# Mutational study of an antibody Fv against a polyketide cyclase/dehydrase

## The sequences and the site

Target, a polyketide cyclase/dehydrase from Actinomycetota (possibly one domain of it): MMSRSIRAEITIQAEPQRVWDILTRFEEYPAWNPFIIRAQGVPRTGERLTLTMKPGKRPMTFRPTVLEASENQTLEWLGRLGIPGIFDGQHRFELNPLPGGGTHLIQSEIFSGLLVPLMPKLLDNTQESFRRLNEALAHRVEEN

Starting antibody Fv: VH: QVQLVQSGAEVKKPGASVKVSCKASGYNTTNFLAHWVRQAPGQGLEYMGWIPSFVDKTNYAQKFQGRVTMTRDTSISTVYMEVRRLRSDDTAVYYCATGNDGLDVWGQGTLVTVSS VL: DIVMTQSPSSLSASVGDRVTITCRASQNIGDDLHWYQHEPGKAPKLLIYAADNLAGGVTSRFSGSGSGTDFTLTISTLQPEDFATYYCLQGKTYDLTFGGGTKVDIK

This is the structural model for those sequences.
């Protein structure tokens, strides 16, 4: 099975709890998140989310299942297009506390499936979108 | 959320072709996997194949290889299914469907009648 | 292709009856089994996805169970609107396949 992974990191000048609170307040995503422009659902293991993502000019909607929602640590979900193995995405946010304060955020995704080799532009756009999300999240969190 | 609207009923002669359209509308229409299913009179549901709305990659059930072509027009969120060299046993209601957990959204169906 | 064997092919039942329909896959499909209700003249309706999850808007009279190769759809208390044909669909492989259907008729 063909797979590709992408990863973007940022240091945020706030404690993991504050980062987590903003990251899991899905109803506010349209106000700040340039990549996941709408999100609905509950961040709890086994729950289904509805996410509208805009990695390029056209929005795409996914209904992933939450794999992990460990408060202040990890938010991870798995989405698939229709059939397993066609186009699957395992999306992960990791929050790691830094010595002296702050949070090291890692946003990553493993793409796998039949369609992955056919969509190199989408993967490139998603890499950039992860960076933009990370920066927007840091900005939002560091505001009052 | 996604709604699928199909083209209208068609009457065709044996040997002709038919092309059925399926347009996605509603909340989000840019990224779906369309499935085609038919039901001939007195028969069960028969799976025909799938096409993504956003890349050129199709998969056809074995029975339909060689006579069925699925295409797409991403700019209008529409997929198409064409059956060539029609036979009388291709008379059926043809459905498009989509969904990421089973097929939870279905078009209204398109009756194709093949008669001499 | 994965062959889906559905039983019975038809049954007669009365309002209020408990109805059980089975579907057997020719190979292990995990929980990638979906159940549909179909009335002639209407589009099929998803009832149960991934073996045992109730689809949105579907009454809790319907339930699904099973994994691997043997799956069951249960209607706990049959209602007049439940007289229809029921199909299972495996979604494990790229070549999806339906079962042969179970017609539920009024006794």
């Amino acid at each position: 099975m063909m797979s590709r992974s992408i990863r973007a990191e940022i240091t945020i000048q706030a404690e993991p709890q504050r980062v987590w609170d903003i990251l899991t307040r899905f109803e506010e995503y349209p106000a700040w998140n340039p990549f996941i422009i709408r999100a609905q659902g509950v961040p709890r293991t086994g729950e289904r989310l509805t996410l509208t993502m805009k990695p390029g000019k056209r929005p795409m909607t996914f209904r992933p299942t939450v794999l992990e929602a460990s408060e202040n640590q990890t938010l991870e979900w798995l989405g698939r297009l229709g059939i397993p193995g066609i186009f699957d995405g395992q999306h992960r946010f990791e929050l790691n506390p830094l010595p002296g304060g702050g949070t090291h955020l890692i946003q990553s995704e493993i793409f796998s499936g039949l369609l992955v080799p056919l969509m190199p532009k989408l993967l490139d756009n998603t890499q950039e979108s992860f960076r933009r999300l990370n920066e927007a999240l840091a900005h939002r969190v560091e505001e009052n | 959320q996604v709604q699928l609207v199909q083209s209208g009923a068609e009457v065709k002669k044996p040997g002709a072709s038919v092309k059925v359209s399926c347009k996605a509308s509603g909340y989000n229409t840019t990224n779906f996997l369309a499935h085609w299913v038919r039901q001939a009179p007195g028969q069960g549901l028969e799976y025909m194949g799938w096409i993504p709305s956003f890349v050129d990659k199709t998969n056809y059930a074995q029975k339909f290889q060689g006579r069925v072509t699925m295409t797409r027009d991403t700019s209008i969120s529409t997929v198409y299914m064409e059956v060539r060299r029609l036979r009388s046993d291709d008379t059926a209601v043809y459905y498009c469907a989509t969904g990421n957990d089973g097929l939870d959204v279905w078009g209204q169906g398109t009756l194709v009648t093949v008669s001499s | 292709d994965i062959v889906m064997t559905q039983s019975p092919s038809s049954l007669s039942a009365s309002v209020g009856d408990r109805v059980t329909i089975t579907c057997r896959a020719s190979q292990n499909i995990g929980d990638d089994l979906h159940w549909y209700q179909h009335e002639p003249g209407k589009a099929p309706k998803l009832l149960i996805y991934a073996a045992d999850n109730l689809a949105g808007g579907v009454t809790s009279r319907f339930s699904g169970s099973g994994s691997g190769t043997d799956f069951t759809l249960t209607i706990s208390t049959l209602q007049p609107e439940d007289f229809a044909t029921y199909y299972c669909l495996q979604g494990k492989t790229y070549d999806l396949t339906f079962g042969g259907g179970t017609k539920v008729d009024i006794k």

The site comprises a largely hydrophobic loop from Arg80 to Phe87, a short strand from Met60 to Phe62, and a nonpolar patch of Leu114, Leu115, Leu118 and Met119. Arg48, Arg58, Pro59 and Arg63 lie in adjoining loops. Residues are numbered sequentially along each chain, and those not labelled heavy-chain or light-chain belong to the target.

All structures and effects on binding described here are computed judgements from a model of the interface, not measurements. Each round mutates the current lead, initially the starting Fv.

## The Met60 strand and its surroundings

In the first round, when it comes to heavy-chain T30P/N31Y/L33F with light-chain Y94S, predicted binding stays about where it was. Heavy-chain Tyr31 reaches Leu81 and Met119, heavy-chain Phe33 extends to Gly82 and Ile86, and heavy-chain Pro30 rests against Arg58. However, the original residues' hydrogen bonds to the backbone of Pro59, Thr61 and Gly85 disappear. Gains and losses may cancel, and the starting Fv remains the lead.

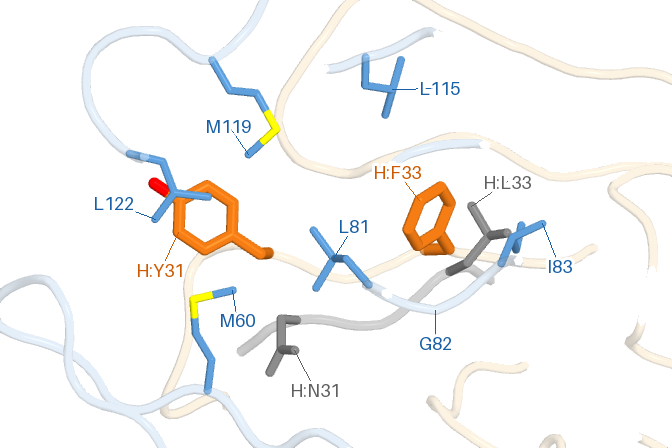
Heavy-chain L33F and N31Y near Met60, Leu81, Ile83 and Met119, with old side chains in gray, new ones in orange and target residues in blue. Here and below, any dashes link polar atoms that lie close in one sampled model; the text follows the consensus of the predictions, so the two can differ.

The second round tests heavy-chain P52N, and predicted binding goes down sharply. The original proline lies against Leu115, whereas the variant cannot be placed reliably on the target, so its contacts are unknown. Proline may supply both a nonpolar surface and a backbone constraint that CDR-H2 needs. The mutation is dropped.

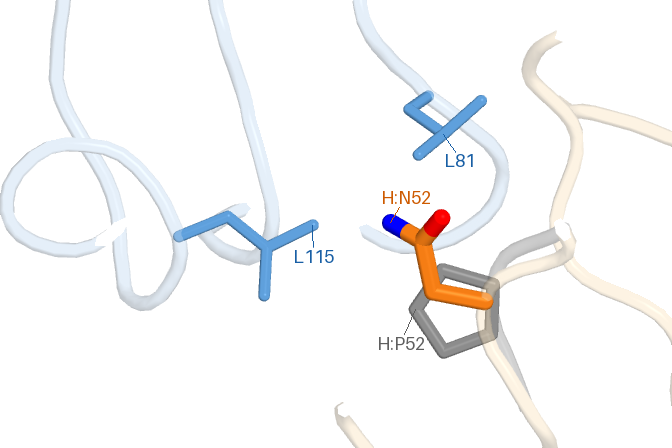
Heavy-chain P52N, overlaid on the earlier design's pose, beside Leu81 and Leu115.

With heavy-chain N100Q in the third round, the modelled association seems to improve. The asparagine in CDR-H3 hydrogen-bonds to the backbone of Gly82, while the glutamine bonds to that of Arg63. One extra methylene plausibly lets the same amide reach a better-placed partner at the end of the strand. This variant becomes the current lead.

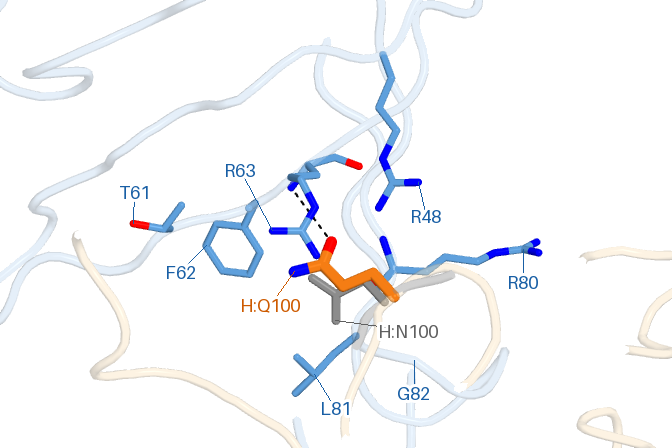
Heavy-chain N100Q among Thr61, Arg63, Leu81 and Gly82.

## The Ile83 loop and the edges of the site

The fourth round, light-chain Y94T, probably brings a loss in predicted affinity. The tyrosine in CDR-L3 covers Gly85, Ile86 and Leu114 and hydrogen-bonds to the Gly85 backbone, but threonine retains only Leu114. Heavy-chain Leu33 and Trp50 also lose Ile83, suggesting that, in this background, the ring helps seat the target loop. The tyrosine is kept.

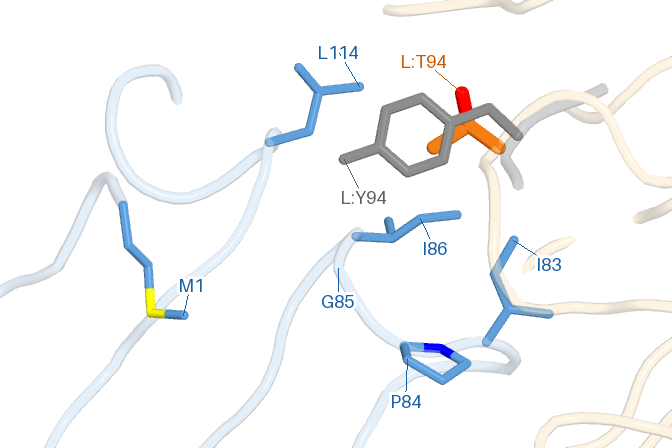
Light-chain Y94T beside Gly85, Ile86 and Leu114.

Introduced in the fifth round, heavy-chain N28Q/T30W with light-chain D32M/K92Y gives a predicted affinity that is roughly conserved. Heavy-chain Gln28 gives up Thr61 and only grazes Pro59, while heavy-chain Trp30 repeats the threonine's contacts with Arg58 and the Pro59 backbone. Light-chain Met32 settles against Pro84, and light-chain Tyr92 merely brushes Ile83. The added bulk finds little new surface, and none of these mutations is retained.

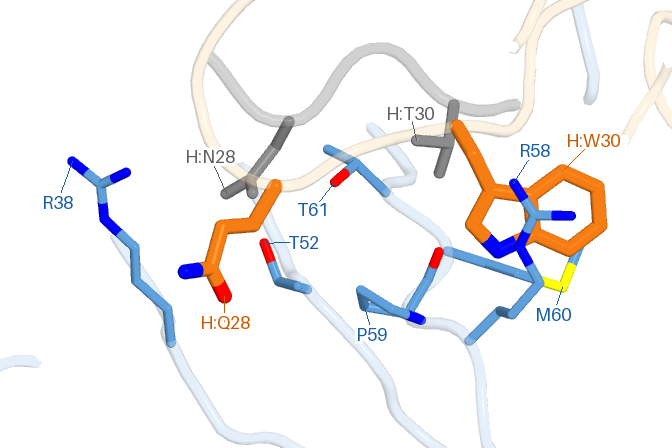
Heavy-chain T30W and N28Q near Arg58, Pro59, Met60 and Thr61.

## The leucine patch and the Leu81 surface

Once heavy-chain K57F is introduced in the sixth round, the predicted interaction strengthens. Both side chains lie against Leu114, Leu115 and Leu118, but phenylalanine offers these leucines a broad nonpolar face with no charge to accommodate, which likely explains the gain. Nearby, heavy-chain Val55 picks up Leu118, although heavy-chain Phe54 loses Leu115. The mutation joins the current lead.

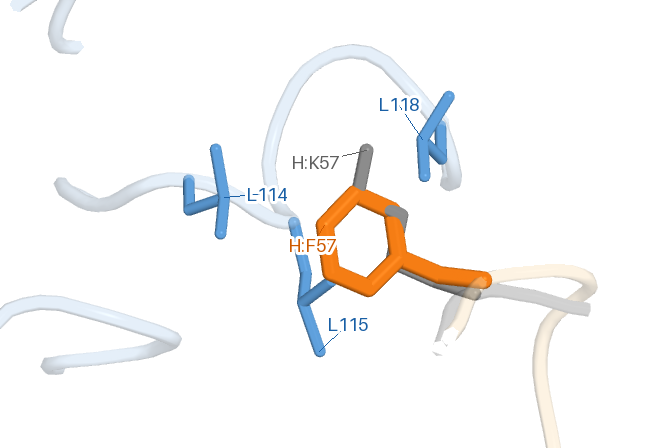
Heavy-chain K57F against Leu114, Leu115 and Leu118.

For the seventh round, heavy-chain T30Y/F57V/Q100M with light-chain Y94L, predicted binding is much as before. Heavy-chain Val57 keeps only Leu115, and light-chain Leu94 only Ile86. Heavy-chain Met100 trades the glutamine's backbone hydrogen bonds, by now to Thr61 and Arg63, for nonpolar contact with Arg63 and Leu81. Heavy-chain Tyr30 adds Met60 but loses the bond to Pro59. New packing may offset the losses, and the lead is unchanged.

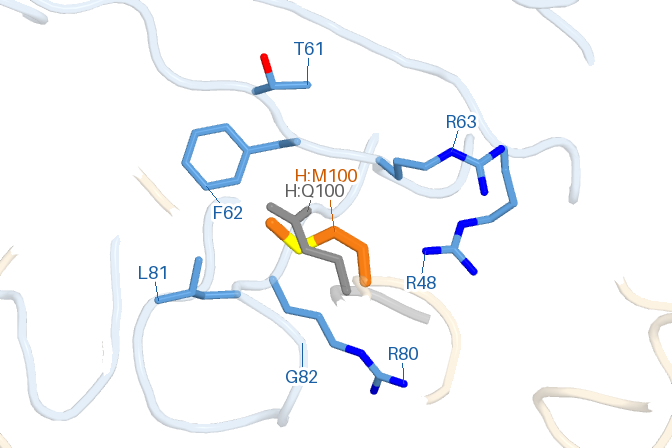
Heavy-chain Q100M near Thr61, Arg63 and Leu81.

The eighth round tests heavy-chain N31W, and predicted binding more or less stays put. The indole spreads across Met60, Phe62, Leu81, Phe87 and Met119, far beyond the asparagine's reach. Yet the asparagine's hydrogen bond to the Thr61 backbone is lost, as is the bond from heavy-chain Thr30 to Pro59. The extra burial perhaps only repays that cost, and the variant is set aside.

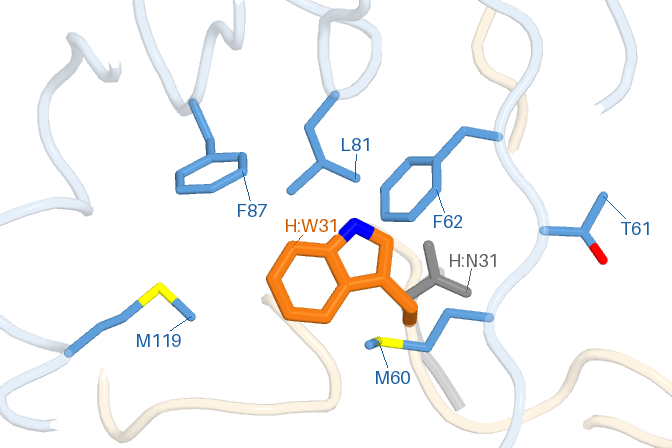
Heavy-chain N31W among Met60, Phe62, Leu81, Phe87 and Met119.

## Arg80, Pro84 and the facing loops

With light-chain G91A in the ninth round, the modelled association seems to hold. Glycine skims Ile83 and Pro84, and alanine adds only a glancing approach to Gly82, while heavy-chain Gln100 gains Leu81. The methyl group appears to fit without contributing much, so the lead stands.

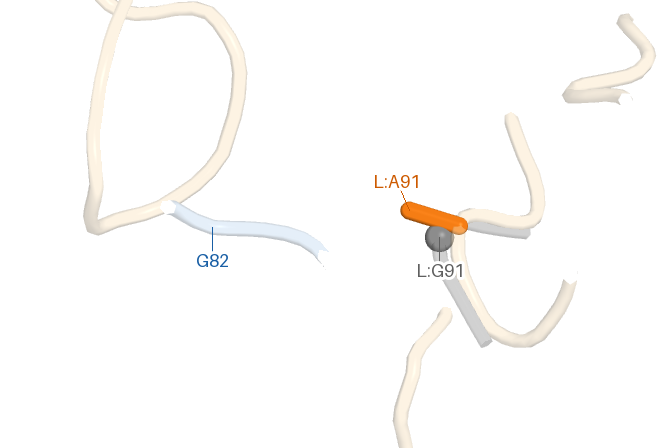
Light-chain G91A next to Gly82.

The tenth round, heavy-chain N31W with light-chain D32Y, probably yields a gain in predicted affinity. The tryptophan makes the same exchanges as before. The light-chain aspartate, which formed a salt bridge with Arg80 at the start, has only marginal contact in the current lead; tyrosine hydrogen-bonds to Arg80 and lays its ring against Pro84. Since N31W alone changes little in this same lead, the tyrosine is the likely source of the gain, possibly in concert with the tryptophan. Both are carried forward.

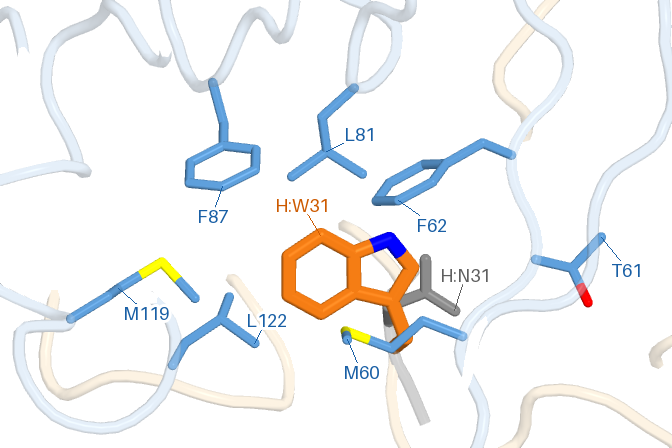
Heavy-chain N31W, here accompanied by the light-chain mutation, near Met60, Phe62, Leu81 and Phe87.

In the eleventh round, heavy-chain N28D/F32Q with light-chain G91A/Y94T gives an affinity that is predicted to improve. Heavy-chain Gln32, replacing a phenylalanine with no stable contact, meets Met60 and Leu81 and hydrogen-bonds to the Thr61 backbone. Heavy-chain Asp28 relinquishes the asparagine's bond to that backbone, and heavy-chain Trp31 withdraws from Met60, Phe62 and Leu81. Heavy-chain Leu33, Trp50 and Phe54 gain Ile86, Leu115 and Phe87, respectively, while light-chain Ala91 and Thr94 touch the target only lightly.

No single mutation can be credited, and all four enter the lead. Y94T, unfavorable earlier, may cost less here because the tyrosine had already lost its bond to Gly85.

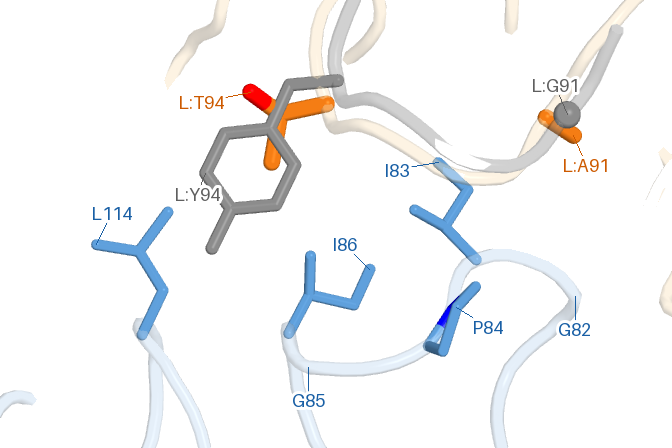
Light-chain Y94T and G91A along the loop from Gly82 to Ile86, with Leu114 nearby.

## CDR-H2 and the hydrophobic center

Once heavy-chain W50Y/F54L/F57W and light-chain Y49W are introduced in the twelfth round, the predicted interaction weakens greatly. Heavy-chain Tyr50 holds Ile83 but loses Ile86 and Leu115. Heavy-chain Leu54 reaches only Met60, abandoning Leu81, Phe87, Leu115 and Met119, and heavy-chain Gln32 loses its hold on the strand. Heavy-chain Trp57 preserves the leucine contacts, and light-chain framework position 49 remains marginal to Arg48. The smaller residues at heavy-chain positions 50 and 54 are therefore the likeliest causes. The set is rejected.

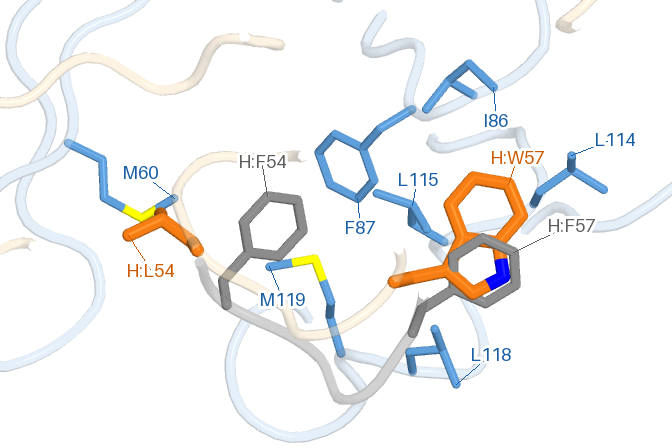
Heavy-chain F54L and F57W near Met60, Phe87, Leu114, Leu115, Leu118 and Met119.

As for light-chain K92L in the thirteenth round, predicted binding hardly moves. Lysine and leucine alike only graze Ile83 and Pro84, although heavy-chain Trp50 loses Leu115. Unlike heavy-chain position 57, this position seems too peripheral to reward a nonpolar replacement, and the lysine stays.

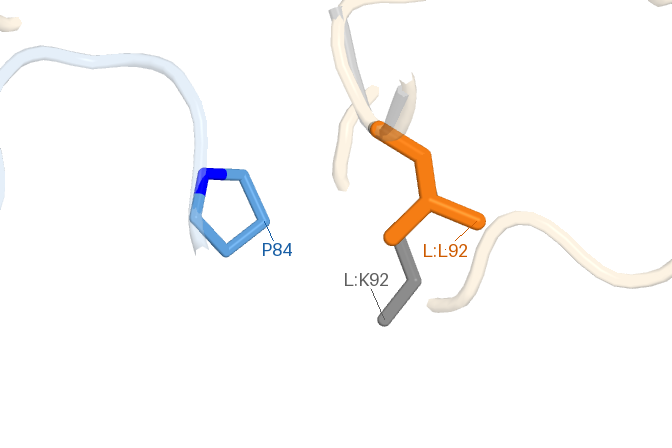
Light-chain K92L beside Pro84.

The fourteenth round combines heavy-chain Q32Y/L33F/V55Y with light-chain Y32E, and predicted binding goes down steeply. Heavy-chain Tyr32, like the original phenylalanine, makes no lasting contact, forfeiting Met60, Leu81 and the Thr61 hydrogen bond. Heavy-chain Tyr55 bonds to the Leu118 backbone but leaves Leu115, as do heavy-chain Trp50 and Pro52. Heavy-chain Phe33 adds Gly82, and light-chain Glu32 forms a salt bridge with Arg80 but gives up Pro84. The new polar contacts apparently cannot compensate for these losses, and the lead is retained.

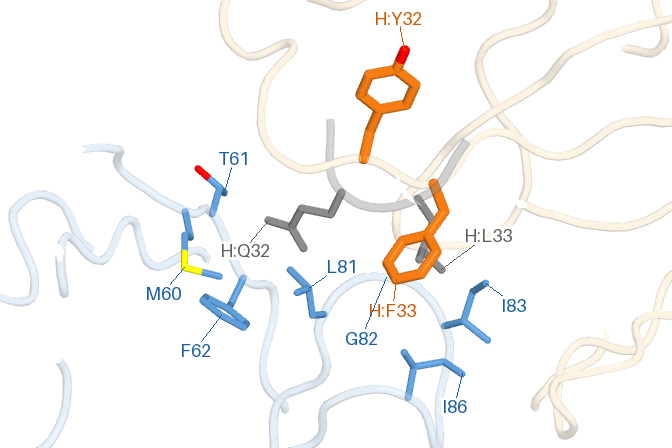
Heavy-chain L33F and Q32Y near Met60, Thr61, Leu81 and Ile83.

With heavy-chain T30S/P52L/F54L and light-chain A91D in the fifteenth round, the modelled association seems to deteriorate markedly. The antibody shifts on the target. Heavy-chain Leu52 and Leu54 keep only faint contacts where proline and phenylalanine sat firmly, heavy-chain Ser30 has no steady partner, and heavy-chain Gln32 disengages. Light-chain Asp91 places a charge against nonpolar Ile83. Although heavy-chain Asp28 gains a salt bridge to Arg58, the set is discarded. The result echoes the earlier replacements at heavy-chain positions 52 and 54, without isolating either.

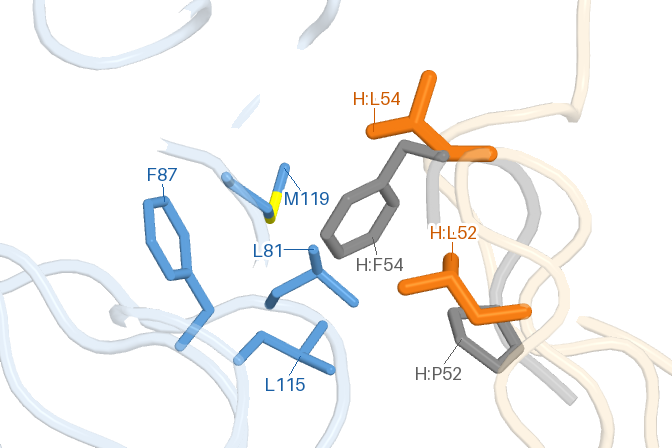
Heavy-chain F54L and P52L facing Leu81, Phe87, Leu115 and Met119.

The sixteenth round, light-chain L96I, probably makes no real difference to predicted affinity. Both isomers rest against Ile83, suggesting that this contact is indifferent to where the side chain branches. The leucine is kept.

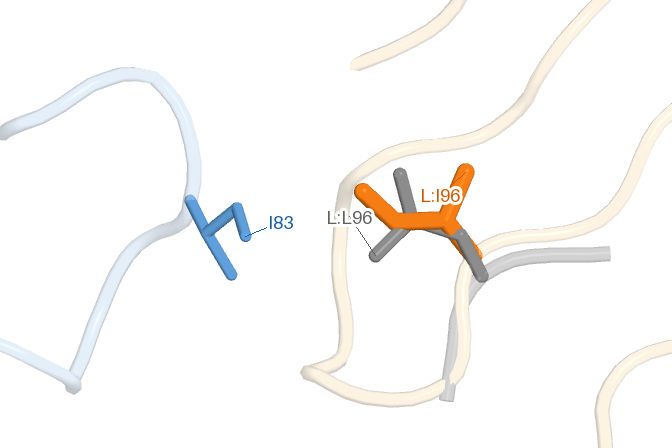
Light-chain L96I against Ile83.

## The resulting interface

The best design is the lead from the eleventh round, carrying heavy-chain N28D/N31W/F32Q/K57F/N100Q and light-chain D32Y/G91A/Y94T. Its interface is modelled with confidence, and its predicted binding is far better than that of the starting Fv.

Final sequence: VH: QVQLVQSGAEVKKPGASVKVSCKASGYDTTWQLAHWVRQAPGQGLEYMGWIPSFVDFTNYAQKFQGRVTMTRDTSISTVYMEVRRLRSDDTAVYYCATGQDGLDVWGQGTLVTVSS VL: DIVMTQSPSSLSASVGDRVTITCRASQNIGDYLHWYQHEPGKAPKLLIYAADNLAGGVTSRFSGSGSGTDFTLTISTLQPEDFATYYCLQAKTTDLTFGGGTKVDIK

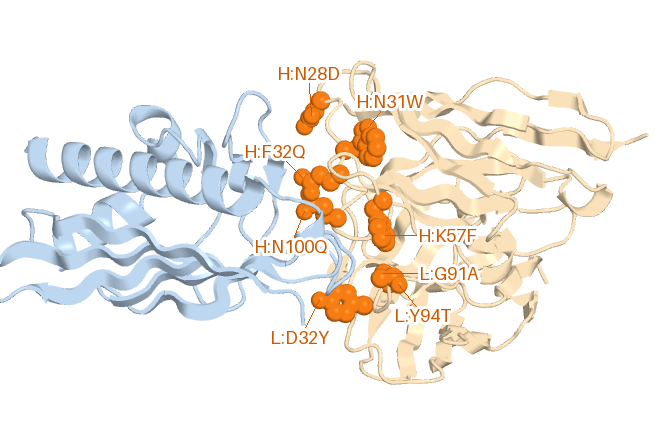
The final complex, with the target in pale blue, the binder in pale orange and the side chains that differ from the start as orange spheres.

The predictions favor a continuous nonpolar surface over Leu81, Ile83, Ile86, Phe87 and the patch from Leu114 to Met119. Heavy-chain Trp50, Pro52, Phe54, Val55 and Phe57 supply most of it, with aliphatic support from heavy-chain Leu33 and light-chain Leu96, where isoleucine also serves.

Around this center, they favor glutamines at heavy-chain positions 32 and 100 that reach the backbone near Thr61, and a tyrosine at light-chain position 32 that engages both Arg80 and Pro84. Heavy-chain Asp101, never varied, pairs with Arg48 and Arg63. Added bulk at heavy-chain position 30 or light-chain position 92 shows no clear benefit, and the effect of shortening light-chain Tyr94 appears to depend on its surroundings.

The predictions argue against replacing heavy-chain Pro52 and against a charged residue at heavy-chain position 57. On the weaker evidence of combined mutations, they also disfavor shrinking heavy-chain Trp50 or Phe54, placing an aromatic at heavy-chain position 32, and trading hydrophobic contact for salt bridges at the rim.